User: The target is the regulatory protein RecX from Bacillota.

Target sequence: MKTKPTPMEQALAFLSRKDYTCLGMTAALTKKGYTETEIRVVVEKLTDWGYLNDRAYAAAEIERLKLDGKSRAFIRHRLETAGVAPVIIATEIERAYPQEEEEKILRAWWQKFRERLEGRAPTGRERLKWARKLLSAGFPSESVEACFEKDQDS

Starting minibinder: MSAEAQKRKAIKAMPEYAIKMRELAENDPAGLREYVKEKVAELEPLAKGNESHEKNLKRFKDLAAEYLK

The two are predicted to dock like this:
């Protein structure tokens, strides 16, 4: 177009494509060359409108990533990188994805893995593939190893 | 339509409103005032008894005020 968008016009265009945190919107507008003062005014107005809301962003992201099988640690790191305040991350994760629910999800995945083996022991390749799947989802190596130890008890 | 779908639709409409109002403010200020009146008249009935639409009406009015100067 003929003239540069105002900061609000640019911010609304960004929001039409996806959700943003306040930090994410600030970074996107900074990259476009708007001044700190312009960005602060826009972010404050968008926050007043409810179009920027870091708690709501965190709640939605936790639910999406939980359904995608990500660990609490993966989700925490993702939200930290997005600029969500630590207190918001902690409270929203405990509300929506407490540790006992994460443990239930991991056990259900392990159960399905074991059912596919139909009673035989997994090969070294199968164990490595399982470990990589869980580590990529953000589970610590201790949790991955514990799955195989608990299987010996059942 | 769900409240989440309504919010998503409202957000996507805002850039279009801003572009239109900016073009009118630059080229046809009387047309800008008419456009704002028309959109308010369209949005006000939807807002009655609906918190989500009440917020959308407020957001539109706030945006329009920036161009009506």
């Amino acid at each position: 177009m003929k003239t540069k968008p105002t900061p609000m016009e640019q911010a609304l265009a960004f929001l039409s494509r996806k959700d943003y945190t306040c930090l994410g919107m600030t970074a996107a507008l900074t990259k476009k060359g708007y001044t700190e003062t312009e960005i602060r005014v826009v972010v404050e107005k968008l926050t007043d409108w409810g179009y920027l809301n870091d708690r709501a962003y965190a709640a939605a992201e936790i639910e999406r990533l939980k359904l995608d099988g990500k660990s609490r640690a993966f989700i925490r790191h993702r939200l930290e990188t997005a600029g969500v305040a630590p207190v918001i991350i902690a409270t929203e994760i405990e509300r929506a994805y407490p540790q006992e629910e994460e443990e239930k999800i991991l056990r259900a995945w392990w159960q399905k893995f074991r059912e596919r083996l139909e009673g035989r022991a997994p090969t070294g390749r199968e164990r490595l593939k399982w470990a990589r799947k869980l580590l990529s989802a953000g589970f610590p190596s201790e949790s991955v190893e514990a799955c195989f130890e608990k299987d010996q008890d059942s | 339509m769900s409240a989440e779908a309504q919010k998503r639709k409202a957000i996507k409409a805002m850039p279009e409103y801003a572009i239109k109002m900016r073009e009118l403010a630059e080229n046809d200020p009387a047309g800008l005032r008419e456009y704002v009146k028309e959109k308010v008249a369209e949005l006000e009935p939807l807002a009655k008894g609906n918190e989500s639409h009440e917020k959308n009406l407020k957001r539109f009015k706030d945006l329009a005020a920036e161009y009506l100067k």

All structures and effects discussed here are computed predictions, with no lab measurement behind them.

The first trial is M1->Q/D62->E. Binder M1 has no steady target contact, while D62, in helix 3, hydrogen-bonds to and lies against target W49, near the like-charged target D48. What happens?

Expert: The modelled interface improves, and this becomes the parent sequence. Q1 makes no lasting contact either. E62 keeps the aspartate's contacts and gains a salt bridge to target K45, which binder E66 gives up. Glutamate's longer reach is a plausible cause, though neither mutation is tried alone.

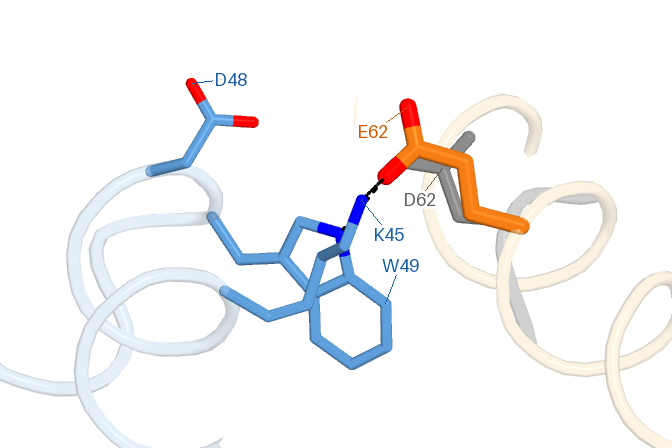
D62->E beside target K45, D48 and W49, with the old side chain gray, the new one orange and target residues blue. These views use one predicted model apiece and draw its polar contacts as dashes; the text counts only contacts that most of the models share.

User: What about A18->E? This helix 1 alanine only grazes target E9.

Expert: It brings a large predicted loss, and the model can no longer place the binder reliably. A glutamate here probably crowds the target surface and brings its negative charge close to target E9.

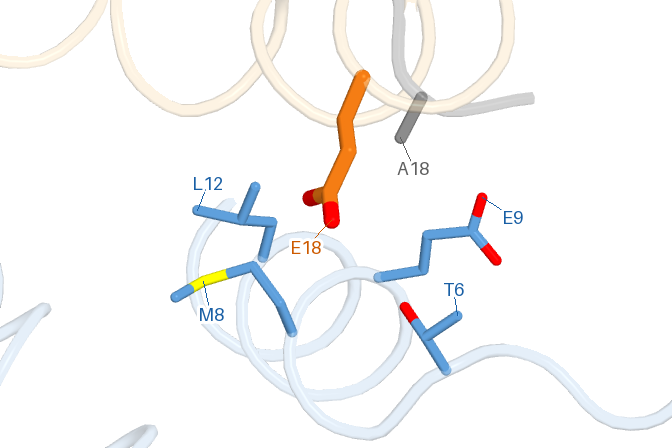
A18->E with target T6, M8, E9 and L12.

User: And A18->H, at the same spot by target E9?

Expert: Again the modelled interface deteriorates sharply, leaving no trustworthy arrangement. Histidine is not acidic, so charge repulsion cannot explain both results. Limited room is the likelier common factor.

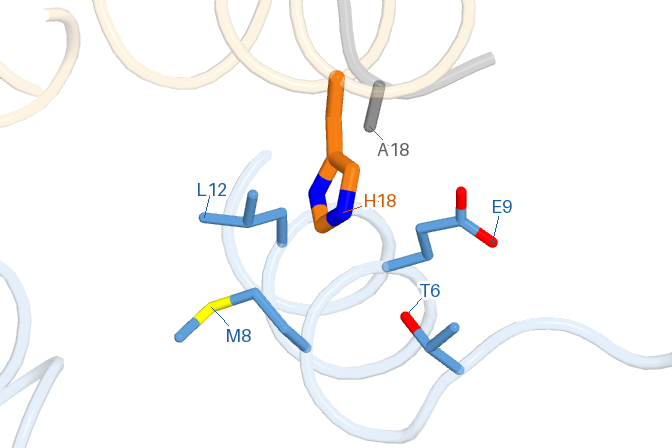
A18->H with target T6, M8, E9 and L12.

User: Next is E66->D, in helix 3. In the parent sequence, E66 has no lasting target partner.

Expert: This is predicted to be tolerated, with essentially no change, and the parent sequence stays. D66 finds no partner either, so shortening the side chain presumably removes nothing the interface uses.

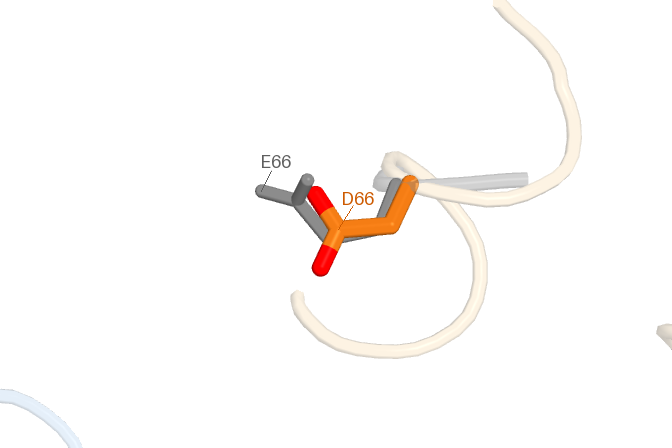
E66->D, with no target residue near enough to be drawn.

User: Does A18->E/E66->D behave differently? A18 brushes target E9, and E66 is free of the target.

Expert: The pair is far less likely to bind, by the model, and its placement is uncertain. The single mutations point to A18->E as the cause, with E66->D offering no rescue.

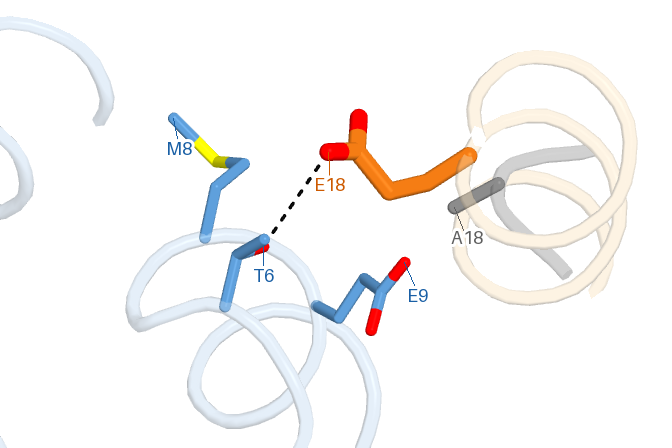
A18->E with target T6, M8 and E9.

User: Now I11->V/A18->E. Binder I11, in helix 1, rests on target L15 and Y51, and A18 sits at the edge of target E9.

Expert: Predicted affinity is much lower, and no dependable complex emerges. A18->E does that unaided, so this trial says little about valine at position 11.

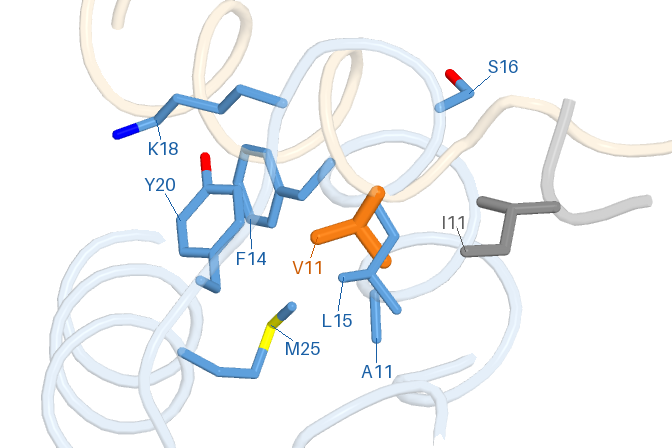
I11->V, overlaid on the parent's pose, with target residues including L15, S16 and K18.

User: How does K12->N/L63->I fare? Binder K12 lightly touches target S16, and L63, in helix 3, leans on target L12.

Expert: It is predicted to be severely damaging, with no clear binding position. Asparagine tends to weaken helices, and isoleucine branches closer to the backbone than leucine, which could spoil the fit against target L12. Either mutation or both may be responsible.

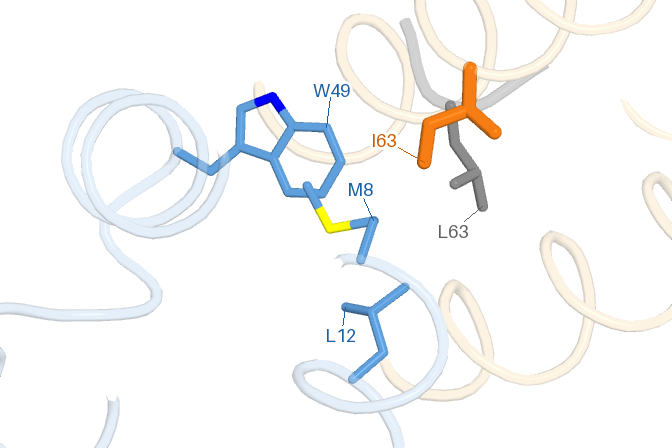
L63->I, overlaid on the parent's pose, with target M8, L12 and W49.

User: Take I11->R/K12->L. I11 covers target L15 and Y51, while K12 just reaches target S16.

Expert: The result is a predicted loss, although the binder still docks. R11 hydrogen-bonds to the backbone of target L15, forms a salt bridge with target D19 and lies against target Y51. Binder L12 rests on target S16. Meanwhile, binder K7 loses its hydrogen bond to the backbone of target G50 and its packing against target Y51. The new polar contacts may not repay those losses and the missing nonpolar contact with target L15, but the two mutations cannot be separated.

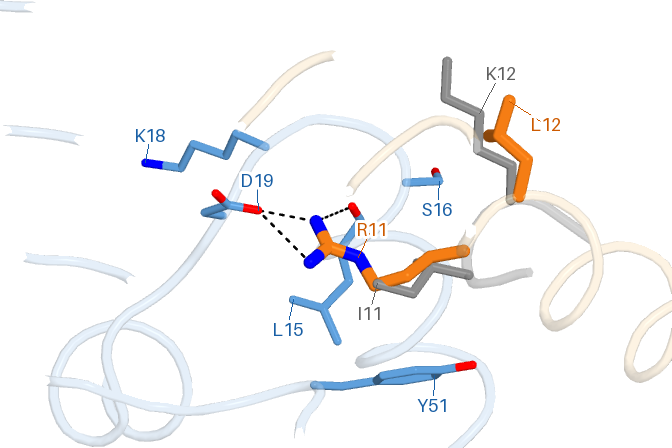
I11->R/K12->L with target L15, S16, K18, D19 and Y51.

User: What does I11->E do by itself, at that contact with target L15 and Y51?

Expert: The modelled interface deteriorates badly, and the binder's position becomes doubtful. Burying a carboxylate against leucine and an aromatic ring is probably costly, since it sheds water without finding a positive partner.

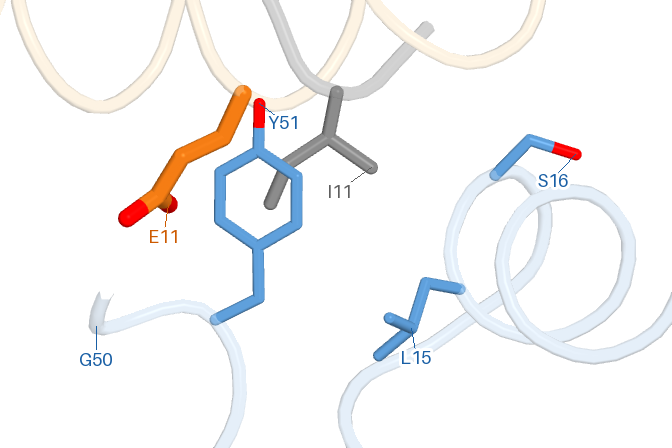
I11->E with target L15, S16, G50 and Y51.

User: Next, R22->E/E26->K in helix 1. R22 hydrogen-bonds to target T3 and the backbone of target K4, lies against target T3 and E9, and forms a salt bridge with that E9. Binder E26 skims target T3.

Expert: This is a large predicted loss, with no reliable docking. Reversing the charge at position 22 would turn attraction to target E9 into repulsion. That makes it the likelier cause, though E26->K may contribute.

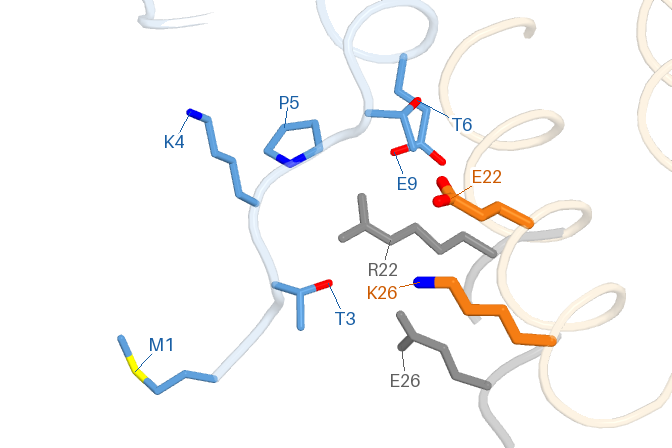
R22->E/E26->K with target residues including T3, K4, T6 and E9.

User: And M14->V/E62->Y? Binder M14, in helix 1, nestles against target L12, W49 and Y51. E62 pairs with target K45, hydrogen-bonds to and rests on target W49, and sits near target D48.

Expert: The model finds this much less likely to bind and settles on no convincing complex. Valine may fall short of the nonpolar patch, and tyrosine cannot keep the salt bridge. This trial alone cannot divide the blame.

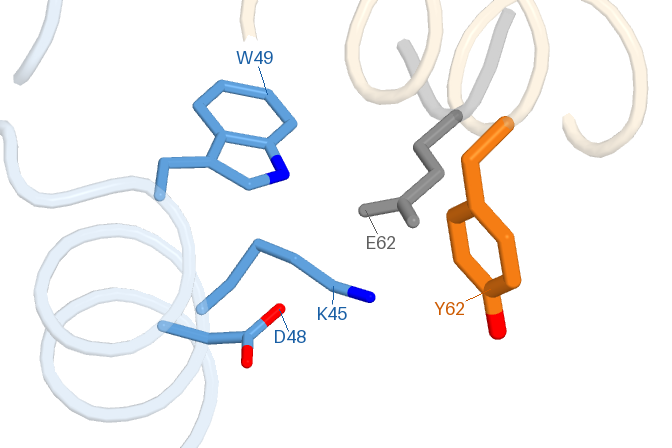
E62->Y, overlaid on the parent's pose, with target K45, D48 and W49.

User: What about R22->Q/K58->G? R22 engages target T3, K4 and E9, and K58, in helix 3, starts out in a salt bridge with target D48.

Expert: Predicted affinity falls steeply, and the arrangement is unresolved. Both mutations remove a positive charge facing a target acid, and glycine may also loosen the helix. Their separate effects are unknown.

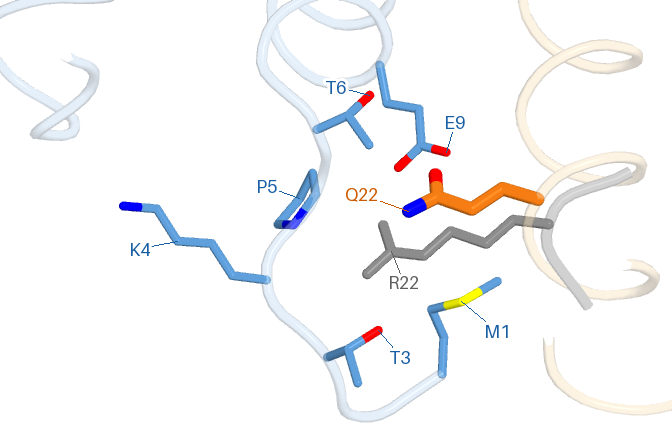
R22->Q, overlaid on the parent's pose, with target residues including T3, K4 and E9.

User: Suppose the only mutation is R22->N, at the same contacts with target T3, K4 and E9.

Expert: That is predicted to be highly damaging, again without a credible placement. Here position 22 is isolated. Asparagine can form hydrogen bonds, but it is short and neutral, so arginine's reach and charge appear to matter.

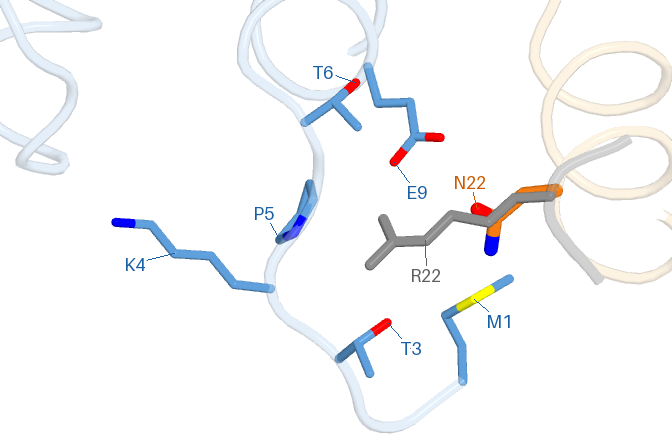
R22->N, overlaid on the parent's pose, with target residues including T3, K4 and E9.

User: And M14->V alone, where methionine meets target L12, W49 and Y51?

Expert: A large predicted loss follows, with the binding position left uncertain. Both side chains are nonpolar, so shape seems to count: flexible methionine can reach where short, branched valine cannot. This mutation could also account for the M14->V/E62->Y result, leaving tyrosine's effect open.

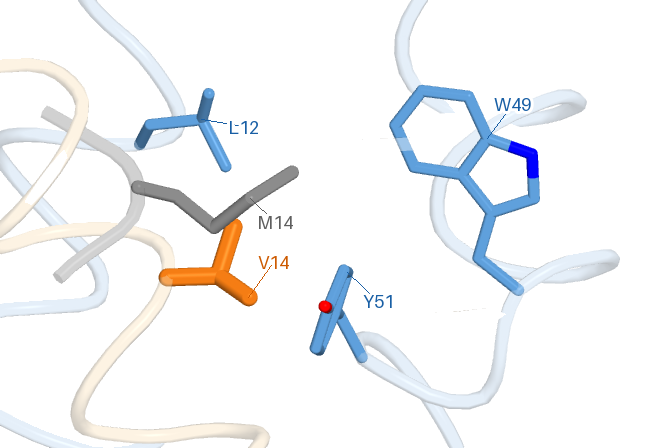
M14->V with target L12, W49 and Y51.

User: How about I11->F, at the isoleucine lying against target L15 and Y51?

Expert: The modelled interface deteriorates greatly, and no well-defined complex remains. Nonpolar character is evidently not enough. The rigid ring is probably the wrong size or shape for this space.

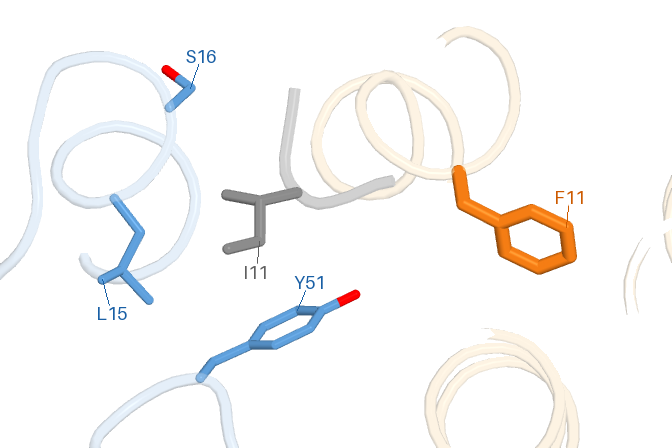
I11->F, overlaid on the parent's pose, with target L15, S16 and Y51.

User: Next comes E26->M/E62->R. E26 makes glancing contact with target T3, while E62 engages target K45 and W49, close to target D48.

Expert: Predicted affinity is far lower, and the model cannot position the binder with confidence. Arginine might suit target D48, but it would repel target K45, the glutamate's partner. That is a reasonable suspect, although E26->M cannot be excluded.

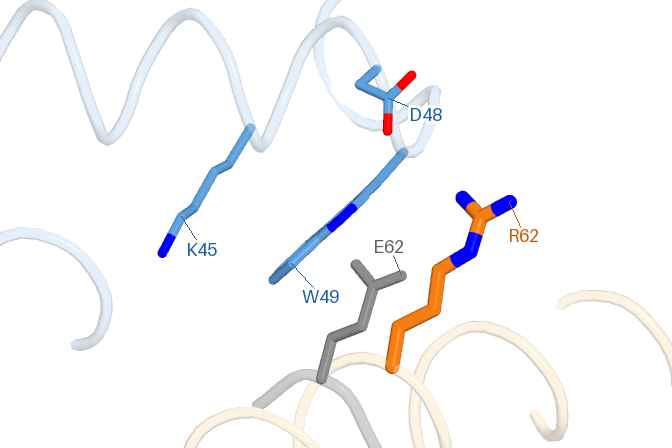
E62->R with target K45, D48 and W49.

User: What happens with P15->R? This proline sits within helix 1, against target L12.

Expert: It is predicted to be advantageous and becomes the parent sequence, together with Q1 and E62. R15 lies against both target L12 and A13. It forms no salt bridge, so the gain may come from its long aliphatic stem and from relieving the strain proline puts on a helix.

Nearby contacts shift too. Binder K7 trades target G50 and Y51 for a salt bridge with target D19, binder R8 settles against target S16, and binder M14 loses touch with target W49. Binder E4 also comes near the like-charged target D19.

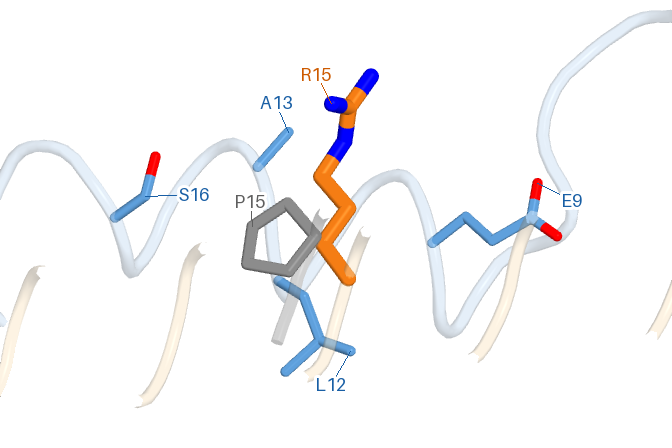
P15->R with target E9, L12, A13 and S16.

User: On that parent sequence, what does A18->V/R22->L do? A18 grazes target E9, and R22 has a salt bridge to it and a hydrogen bond to target T3.

Expert: The design is less likely to bind, by the model, though it still docks, and the parent sequence stays. V18 rests against target E9, L22 against target T6, and binder R59 gains a hydrogen bond to target Y51. Losing arginine's polar contacts probably outweighs these additions, consistent with the other position 22 variants, but valine's own effect is not isolated.

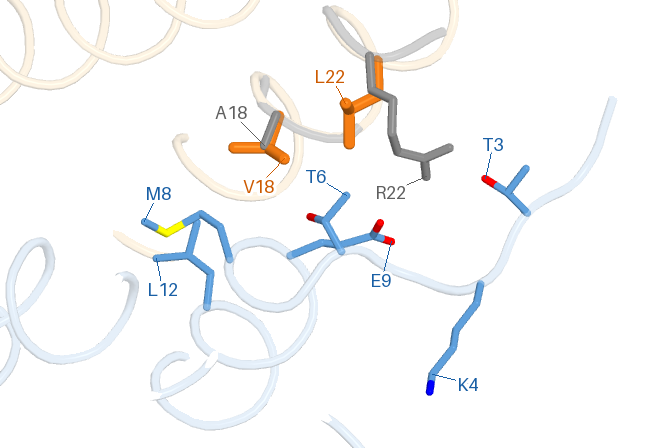
A18->V/R22->L with target T3, K4, T6, M8, E9 and L12.

User: And A10->G/I11->V? Binder A10 brushes target Y51, and I11 now contacts target L12, L15, S16 and Y51.

Expert: The pair is predicted to be tolerated, with no clear change, so it is not carried forward. V11 keeps all of isoleucine's partners, and the backbone of G10 hydrogen-bonds to target Y51. Binder K7 rests on that tyrosine and hydrogen-bonds to its backbone, while binder M14 regains target W49. Valine seems similar enough to preserve the fit, at least alongside G10, and the extra contacts bring no evident benefit.

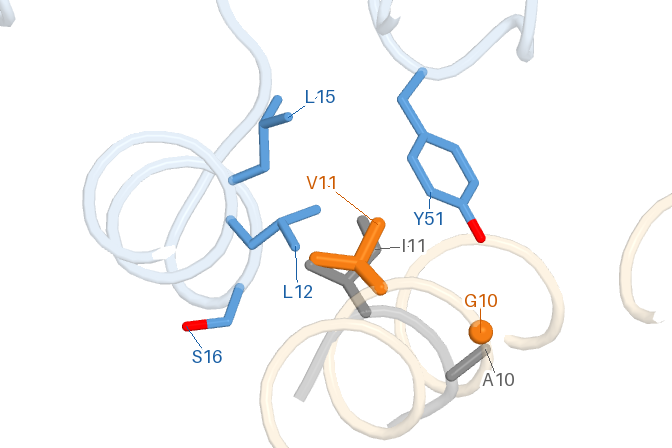
A10->G/I11->V with target L12, L15, S16 and Y51.

User: Which design is best overall, and what does this target want from a binder?

Expert: The best carries M1->Q/P15->R/D62->E, a large predicted gain over the start, with a confidently modelled interface.

Final minibinder: QSAEAQKRKAIKAMREYAIKMRELAENDPAGLREYVKEKVAELEPLAKGNESHEKNLKRFKELAAEYLK

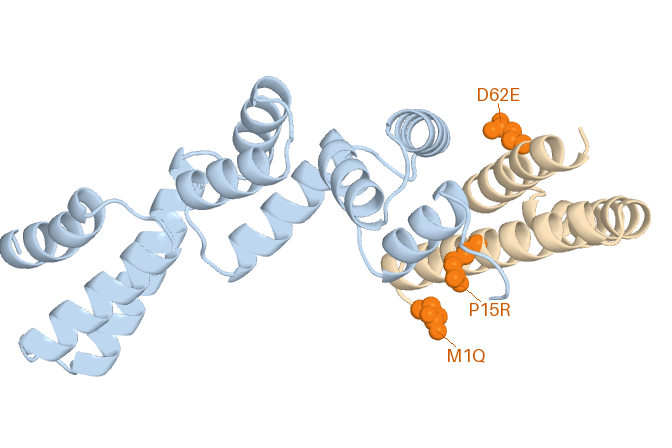
The final complex, with the target pale blue, the binder pale orange and side chains that differ from the start as orange spheres.

The predictions favor close nonpolar packing around target L12, L15 and Y51. That means a compact, branched side chain at binder position 11, isoleucine or possibly valine, and methionine at 14. At 15, arginine is preferred to proline and extends the packing to target A13. Position 18 appears best left as small alanine.

Around that patch, the model favors complementary polar groups. Binder R22 reaches target E9 and T3, and binder K7 and R8 pair with target D19, although those two are never mutated. In helix 3, R59, E62 and L63 gather around target W49. Glutamate at 62 is the best-supported choice, though it is never tested in isolation, while position 66 accepts either acid.

The predictions argue against glutamate or phenylalanine at 11, valine at 14, glutamate or histidine at 18, and giving up the long, positive side chain at 22.